# Substitutions in an antibody Fv designed against chorismate mutase/prephenate dehydratase

The target was the bifunctional chorismate mutase/prephenate dehydratase of Enterobacteriaceae.

Target sequence, possibly a single domain: METGQADYAVVPIENTSSGAINDVYDLLQHTSLSIVGEMTLTIDHCLLVSGTTDLSTINTVYSHPQPFQQCSKFLNRYPHWKIEYTESTSAAMEKVAQAKSPHVAALGSEAGGTLYGLQVLERIEANQRQNFTRFVVLRT

Starting Fv, with heavy (HC) and light (LC) chains each numbered sequentially: VH: EVKLQESGPSLVKPSQTLSLTCSVTGDVEDDPLWSWIRQFPGNRLEYMGFVDFRGNSEYNPSLKSRISITRDTSKNQYYLDLNSVTTEDTAVYYCANYDGEYWGQGTTVTVSS VL: DIELTQSPATLSVTPGNSVSISCRASQSLTLLSGQNYLFWYQQKSHESPRLLIKYGSELESGIPSRFSGSGSGTDFTLSINSVETEDLAVYFCQQSRSWFVTFGGGTKLEIK

In silico complex, binder last:
Amino acid sequence: METGQADYAVVPIENTSSGAINDVYDLLQHTSLSIVGEMTLTIDHCLLVSGTTDLSTINTVYSHPQPFQQCSKFLNRYPHWKIEYTESTSAAMEKVAQAKSPHVAALGSEAGGTLYGLQVLERIEANQRQNFTRFVVLRT
Amino acid sequence: EVKLQESGPSLVKPSQTLSLTCSVTGDVEDDPLWSWIRQFPGNRLEYMGFVDFRGNSEYNPSLKSRISITRDTSKNQYYLDLNSVTTEDTAVYYCANYDGEYWGQGTTVTVSS
Amino acid sequence: DIELTQSPATLSVTPGNSVSISCRASQSLTLLSGQNYLFWYQQKSHESPRLLIKYGSELESGIPSRFSGSGSGTDFTLSINSVETEDLAVYFCQQSRSWFVTFGGGTKLEIK
């Protein structure tokens, strides 16, 4: 980050699977940036699409019951979306990838989306923080 | 503390409809999927289906033609209707959340003439 | 349908010894993420099932550490180290890799 701009960076420092992220701590020790905030995000729920689309175009979302249960607050903002259950998140991603339709999305992990060539349309905060990554917000 | 309680008749005649209610009390922080599971004599467990936070349901294919699982969000109650029962539907019926963290105590239903 | 086959059907053990219960699935229960959609339950006489192990190996809150789970793909194991008399129960595996949940046939643990 350059001085003279009000630029922000968000850097992960901890998650539930590995605890503290030591490489980031080493970076923080060698920077002149100030920590101005902290956030915690659940990171495994993404709305995944096969190409260029937007939230107003979606009408059907596919996934396994688990992600739907964990994201019900988000999904309630779009009550017109049809929710359809698939045997797994992978089956949902495959279905969306094969459909190549701007009207359908899958709910699953970003890593799974990458394997099926899907794009992240939205990162979804789960109803409950069951897996988390802590971030710090840095500023010049 | 979350508590689930099944209620309904303990005896149902063949060809009738079995109707059960699951009442949920306590701090449910999210809006989970609610399931019905039954256990036959001899311990075999059978998943029957669930109802989600929008009232949509998915059912065991073997039961799909005669089962209905519904909810009343204002009462925090979940319902099982099983039509056209036979003696083979005699079981202990449980409600549970989809993740299996909370189970009711179960209610025994006997189908007999 | 994903079938789950548990073995053995019945297991008899002296308190203090260790046991293992096998669950074999007709299809892989491992997602692309590596997560295993296999769960273990304990059911004592006249009680409802109690969740022990989530996702193949995660111990549920409040469950004694003598219980553990392992495995991936189609083969999973529940282990009980130093069995106690209170562990007398039937043990079930359950999969939810498919939305259509299925259970294993159960393993009855008897205490000598």

All structures and effects on binding were computed rather than measured.

## HC D52N and HC D99Y

Our calculations indicated that HC D52N with HC D99Y strongly disfavored complex formation, so the starting design remained the reference. HC Asp52 in CDR-H2 had hydrogen-bonded to target Tyr85, and HC Asp99 in CDR-H3 to target Gln69. The variant could not be placed reliably on the target. Altered hydrogen bonding or the bulk of tyrosine may have been responsible.

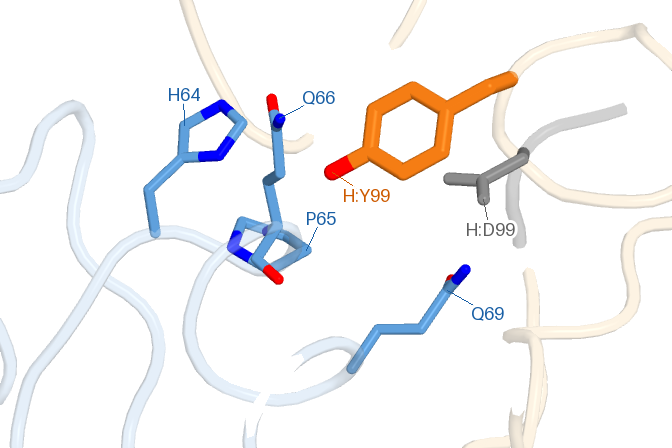
HC D99Y, with the old side chain in gray, the new one in orange, and target His64, Pro65, Gln66 and Gln69 in blue. Only one of the repeated predictions is pictured each time, with dashes for its possible hydrogen bonds; the discussion ignores those that don't recur across predictions.

## LC Y37F

The binder bearing LC Y37F was predicted to perform like the reference and was not kept. LC Tyr37 in CDR-L1 had rested against target His64; phenylalanine preserved that contact and also touched target Gln66. The hydroxyl therefore seemed dispensable.

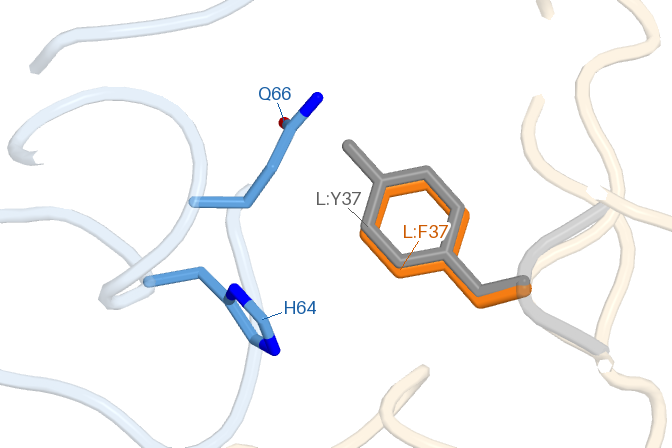
LC Y37F beside target His64 and Gln66, with the old binder superimposed on the new pose.

## HC L33N and LC S98Y

With HC L33N and LC S98Y, the modelled binder appeared to bind less tightly, and the reference stood. HC Leu33 in CDR-H1 had contacted target Pro65 and Gln69, whereas LC Ser98 in CDR-L3 had only grazed target His64 and Glu87. No dependable pose emerged. Replacing a nonpolar contact with a polar amide was a plausible cost, although the new tyrosine could also have interfered.

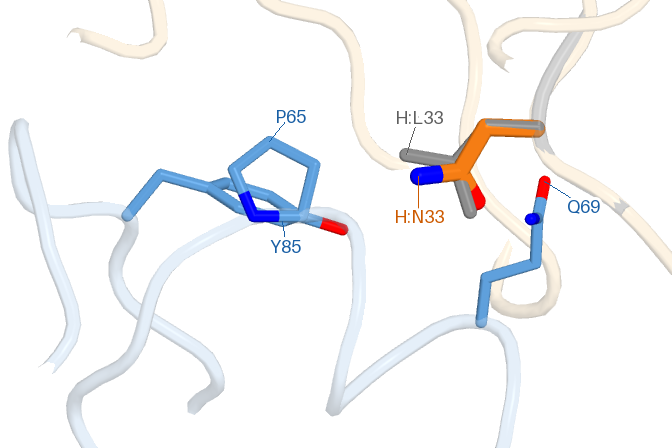
HC L33N near target Pro65, Gln69 and Tyr85, with the variant superimposed on the earlier pose.

## HC L33I and LC Y37V

In the HC L33I, LC Y37V variant, predicted binding was roughly preserved, and neither substitution was adopted. HC Ile33 retained the packing against target Pro65 and Gln69, though not leucine's backbone hydrogen bond to the latter. The shorter LC Val37 lost contact with target His64. Neither lost interaction appeared essential.

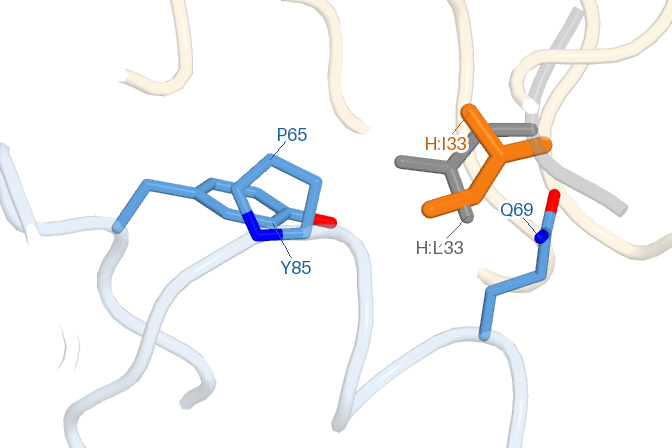
HC L33I with target Pro65, Gln69 and Tyr85.

## HC N56Q and HC E58L

Calculations indicated that HC N56Q with HC E58L favored complex formation, and this CDR-H2 variant became the reference. HC Asn56 had made no stable contact, but glutamine, one methylene longer, hydrogen-bonded to the backbone of target Ile83. HC Leu58 lay against target Tyr85 as glutamate had, perhaps offering the ring a better nonpolar partner. Elsewhere, HC Glu29 gained a salt bridge to target Lys73, and HC Asp31 a hydrogen bond to target Gln69. The benefit could not be assigned to either substitution alone.

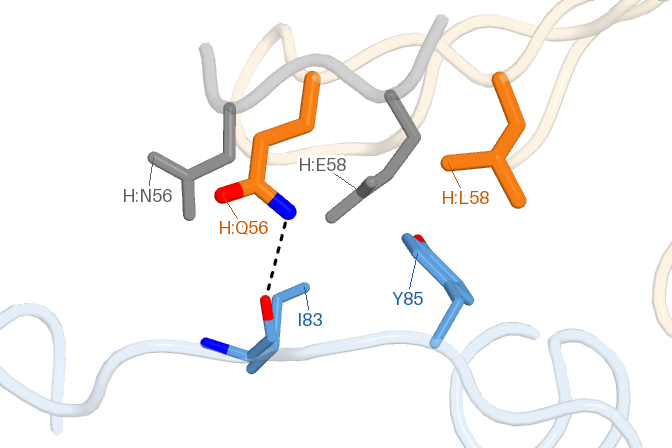
HC N56Q and HC E58L with target Ile83 and Tyr85.

## HC R54E and HC D99H

The binder bearing HC R54E and HC D99H fell far below the reference in the predictions and was discarded. HC Arg54 in CDR-H2 had hydrogen-bonded to the backbone of target Leu75, Tyr78 and Trp81, while HC Asp99 in this reference bonded to target Gln66. The variant had no trustworthy pose. Glutamate cannot donate hydrogen bonds to backbone carbonyls as arginine does, which may explain part of the loss.

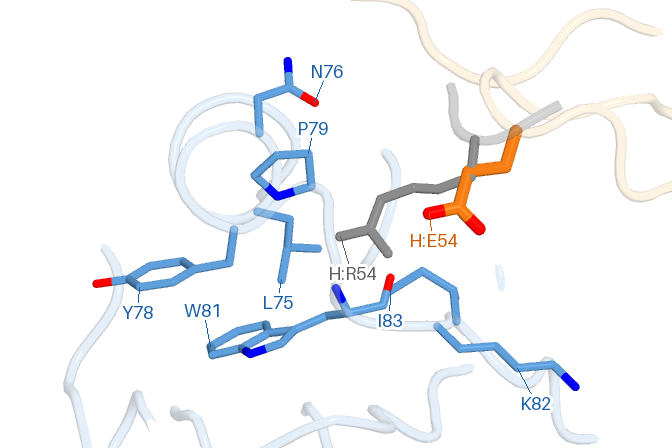
HC R54E among target residues including Leu75, Tyr78, Pro79, Trp81 and Ile83.

## HC D31E and HC Y98W

With HC D31E and HC Y98W, the binder was predicted to bind about as tightly, leaving the reference unchanged. In CDR-H3, HC Trp98 kept tyrosine's contact with target Pro65, reached Gln69 and hydrogen-bonded to Gln66. In CDR-H1, however, HC Glu31 lost aspartate's bond to target Gln69, and neighboring contacts disappeared, including the salt bridge to target Lys73. Gains in one loop may have offset losses in the other.

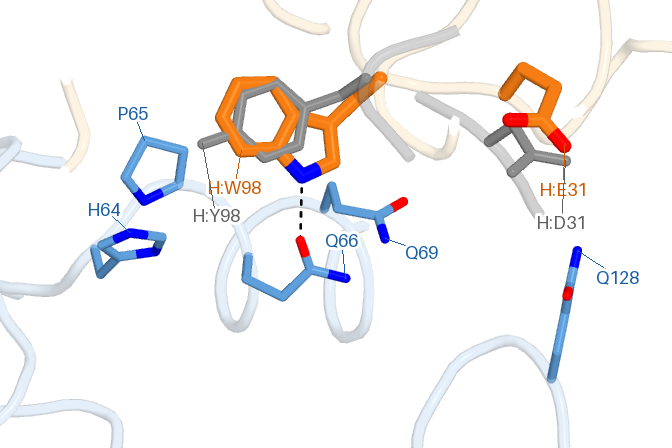
HC Y98W and HC D31E with target His64, Pro65, Gln66, Gln69 and Gln128.

## HC F50V

In the HC F50V variant, computed binding was greatly diminished, and phenylalanine was retained. HC Phe50 in CDR-H2 had packed against both target Pro65 and Tyr85; with valine, no convincing complex was obtained. This single substitution suggested that a small hydrophobic side chain could not replace a ring spanning the two residues.

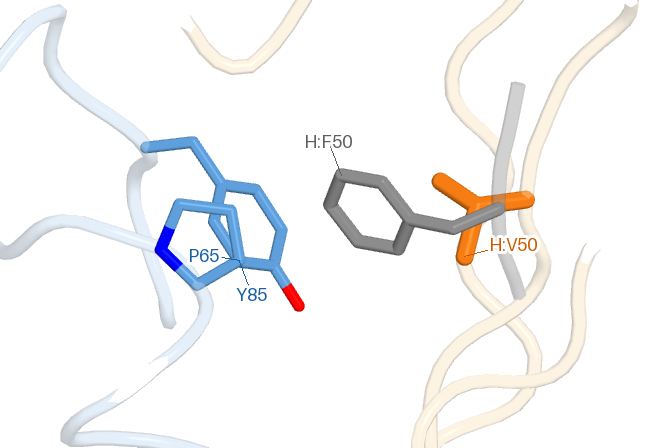
HC F50V with target Pro65 and Tyr85.

## HC F53Q and HC D99H

Our calculations indicated that HC F53Q with HC D99H disfavored complex formation, so both were dropped. HC Phe53 in CDR-H2 had covered target Ser72, Leu75, Asn76 and Ile83. Glutamine instead touched target Phe68 and hydrogen-bonded to Asn76, while HC His99 lost aspartate's bond to target Gln66. Other contacts came and went, apparently without compensating. Since HC D99H had fared much worse alongside HC R54E, that charge reversal seemed costlier than HC F53Q.

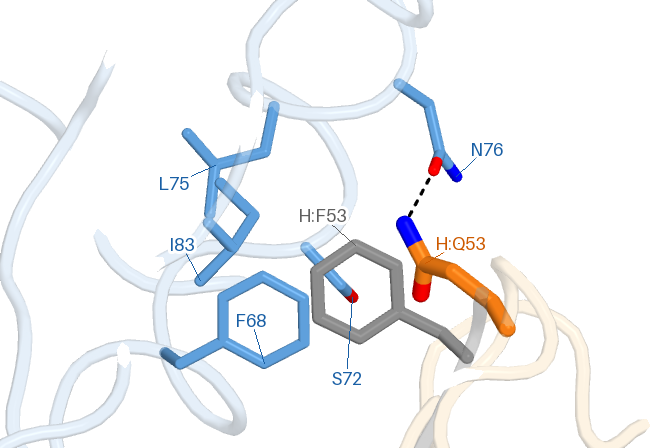
HC F53Q with target Phe68, Ser72, Leu75, Asn76 and Ile83.

## HC Y98W and LC S98I

The binder bearing HC Y98W and LC S98I was predicted to outperform the reference and replaced it. The larger ring of HC Trp98 again added contact with target Gln69 and a hydrogen bond to Gln66. LC Ser98 had by now formed a hydrogen bond to target Glu87, which isoleucine exchanged for packing. This time the CDR-H1 contacts survived, so the gain could have come from tryptophan in the absence of HC D31E, from isoleucine, or from both.

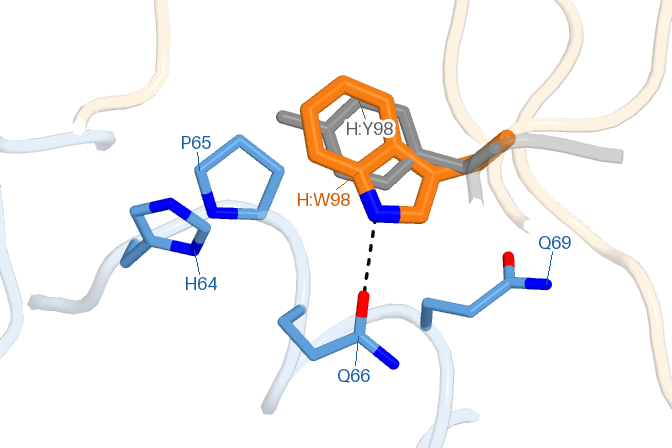
HC Y98W with target His64, Pro65, Gln66 and Gln69.

## HC F50K and HC L58N

With HC F50K and HC L58N, the binder was expected to bind far less tightly and was set aside. HC Phe50 and HC Leu58 had both contacted target Tyr85, and the phenylalanine also met Pro65. The variant's pose was uncertain, but a charge and an amide probably suited this largely nonpolar surface poorly, and HC F50V had already pointed to a need for the ring.

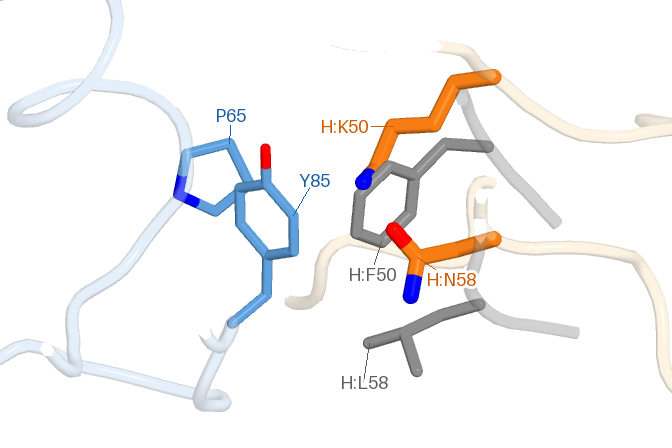
HC F50K and HC L58N with target Pro65 and Tyr85.

## HC L33T

In the HC L33T variant, predicted binding was diminished, so leucine stayed. Threonine lost the packing against target Pro65 and only brushed Gln69, while neighboring HC Pro32 lost contact with target Gln69 and Ser72. Together with the isoleucine and asparagine variants, this suggested that HC position 33 needed a sizable aliphatic side chain to seat the loop.

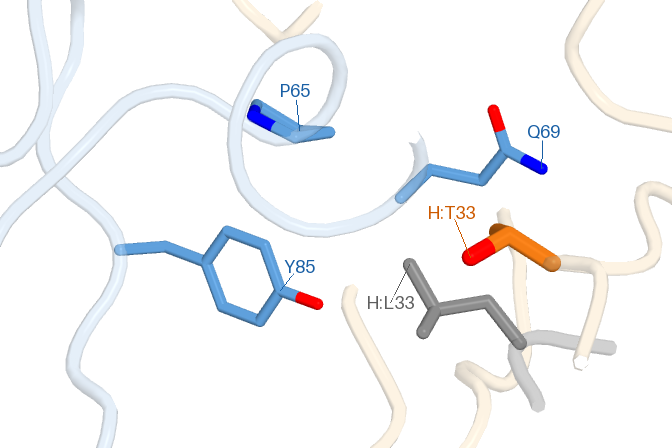
HC L33T with target Pro65, Gln69 and Tyr85.

## LC L32E

Calculations indicated that LC L32E favored complex formation, making this variant the reference. LC Leu32 in CDR-L1 had touched target Leu115. Glutamate kept that contact, reached target Gly112 and hydrogen-bonded to Ser90, presumably packing through its methylenes while its carboxylate accepted the bond. HC Asp31 and HC Glu101 also gained salt bridges to target Arg129, so part of the benefit may have been indirect.

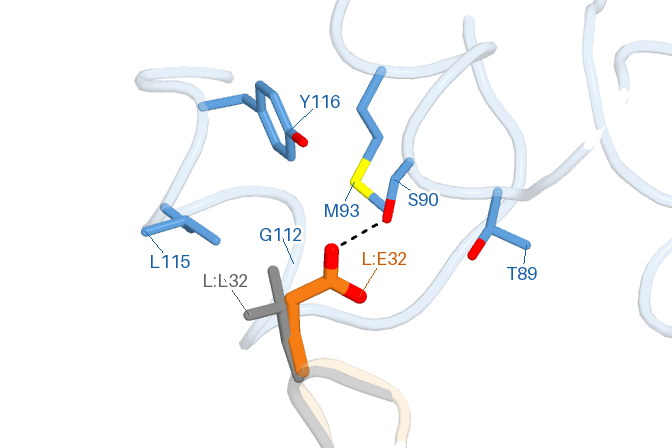
LC L32E near target Ser90, Gly112 and Leu115, with the old binder superimposed on the new pose.

## LC Y37I and LC R97H

The binder bearing LC Y37I and LC R97H underperformed the reference in the calculations and was not carried forward. LC Ile37 lost tyrosine's contacts with target His64 and Gln66. In CDR-L3, LC His97 gave up arginine's hydrogen bond to target Ser90 and bonded through its backbone to His64. Because valine had been tolerated at LC position 37 in an earlier pair, losing the arginine seemed the likelier cause, although it was not tested alone.

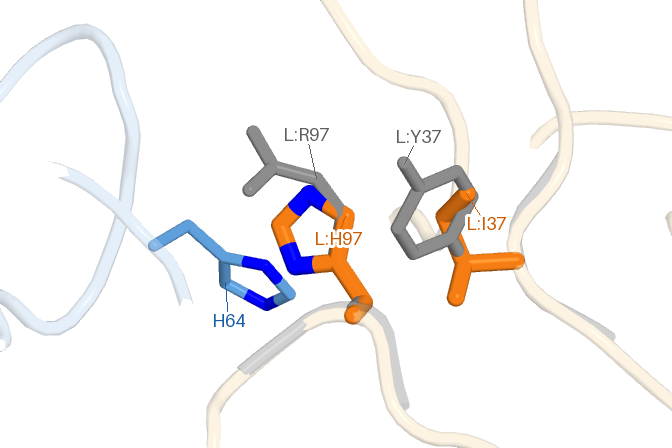
LC R97H and LC Y37I near target His64, with the old binder superimposed on the new pose.

## LC W99Y

With LC W99Y, the modelled binder appeared to bind less tightly, and tryptophan was retained in CDR-L3. Tyrosine preserved both the packing against target Pro65 and Glu87 and the main-chain hydrogen bond with Glu87. LC Arg97 even gained a backbone bond to target His64, so the contacts did not explain the decline.

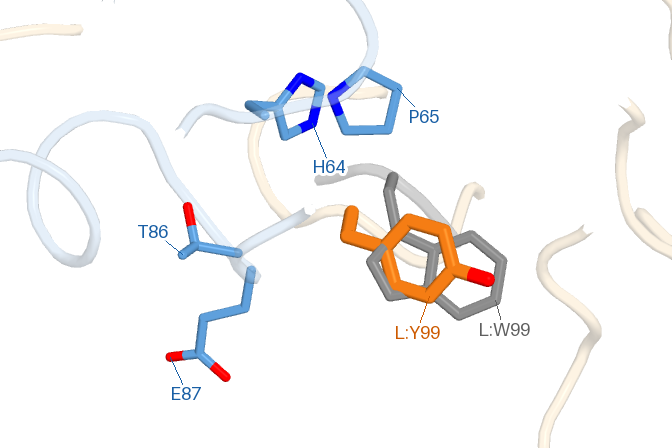
LC W99Y with target His64, Pro65, Thr86 and Glu87.

## The resulting design and the target's preferences

The best design combined HC N56Q, E58L and Y98W with LC L32E and S98I. It was predicted to bind far better than the starting Fv, with moderate confidence in the modelled interface.

Final sequence: VH: EVKLQESGPSLVKPSQTLSLTCSVTGDVEDDPLWSWIRQFPGNRLEYMGFVDFRGQSLYNPSLKSRISITRDTSKNQYYLDLNSVTTEDTAVYYCANWDGEYWGQGTTVTVSS VL: DIELTQSPATLSVTPGNSVSISCRASQSLTLESGQNYLFWYQQKSHESPRLLIKYGSELESGIPSRFSGSGSGTDFTLSINSVETEDLAVYFCQQSRIWFVTFGGGTKLEIK

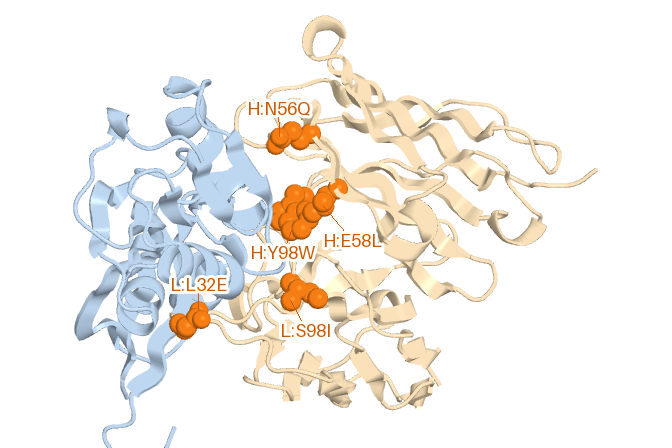
The final complex, with the target in pale blue, the binder in pale orange, and side chains that differ from the start as orange spheres.

The predictions favored aromatic and aliphatic coverage of target Pro65 and Tyr85, supplied by HC Phe50, leucine or isoleucine at HC position 33, and LC Trp99. HC Leu58 and HC Trp98 joined this cluster and LC Ile98 met target Glu87, though each was supported only as part of a pair.

Around that core, the favored designs offered hydrogen-bonding side chains: HC Arg54 and HC Gln56 for the target backbone, HC Asp52 for target Tyr85, HC Asp99 for target Gln66 and Gln69, and LC Glu32 and LC Arg97 for target Ser90. Of these, only LC Glu32 was tested alone. HC Phe53 covered the patch around target Leu75, and acidic HC residues paired with target Lys73 and Arg129.

The predictions argued against small or polar replacements at HC positions 33 and 50, and against tyrosine at LC position 99. Every pair that replaced HC Asp99 along with HC Asp52, Phe53 or Arg54 was also disfavored. LC position 37 appeared more permissive, although no variant altered there improved on its reference.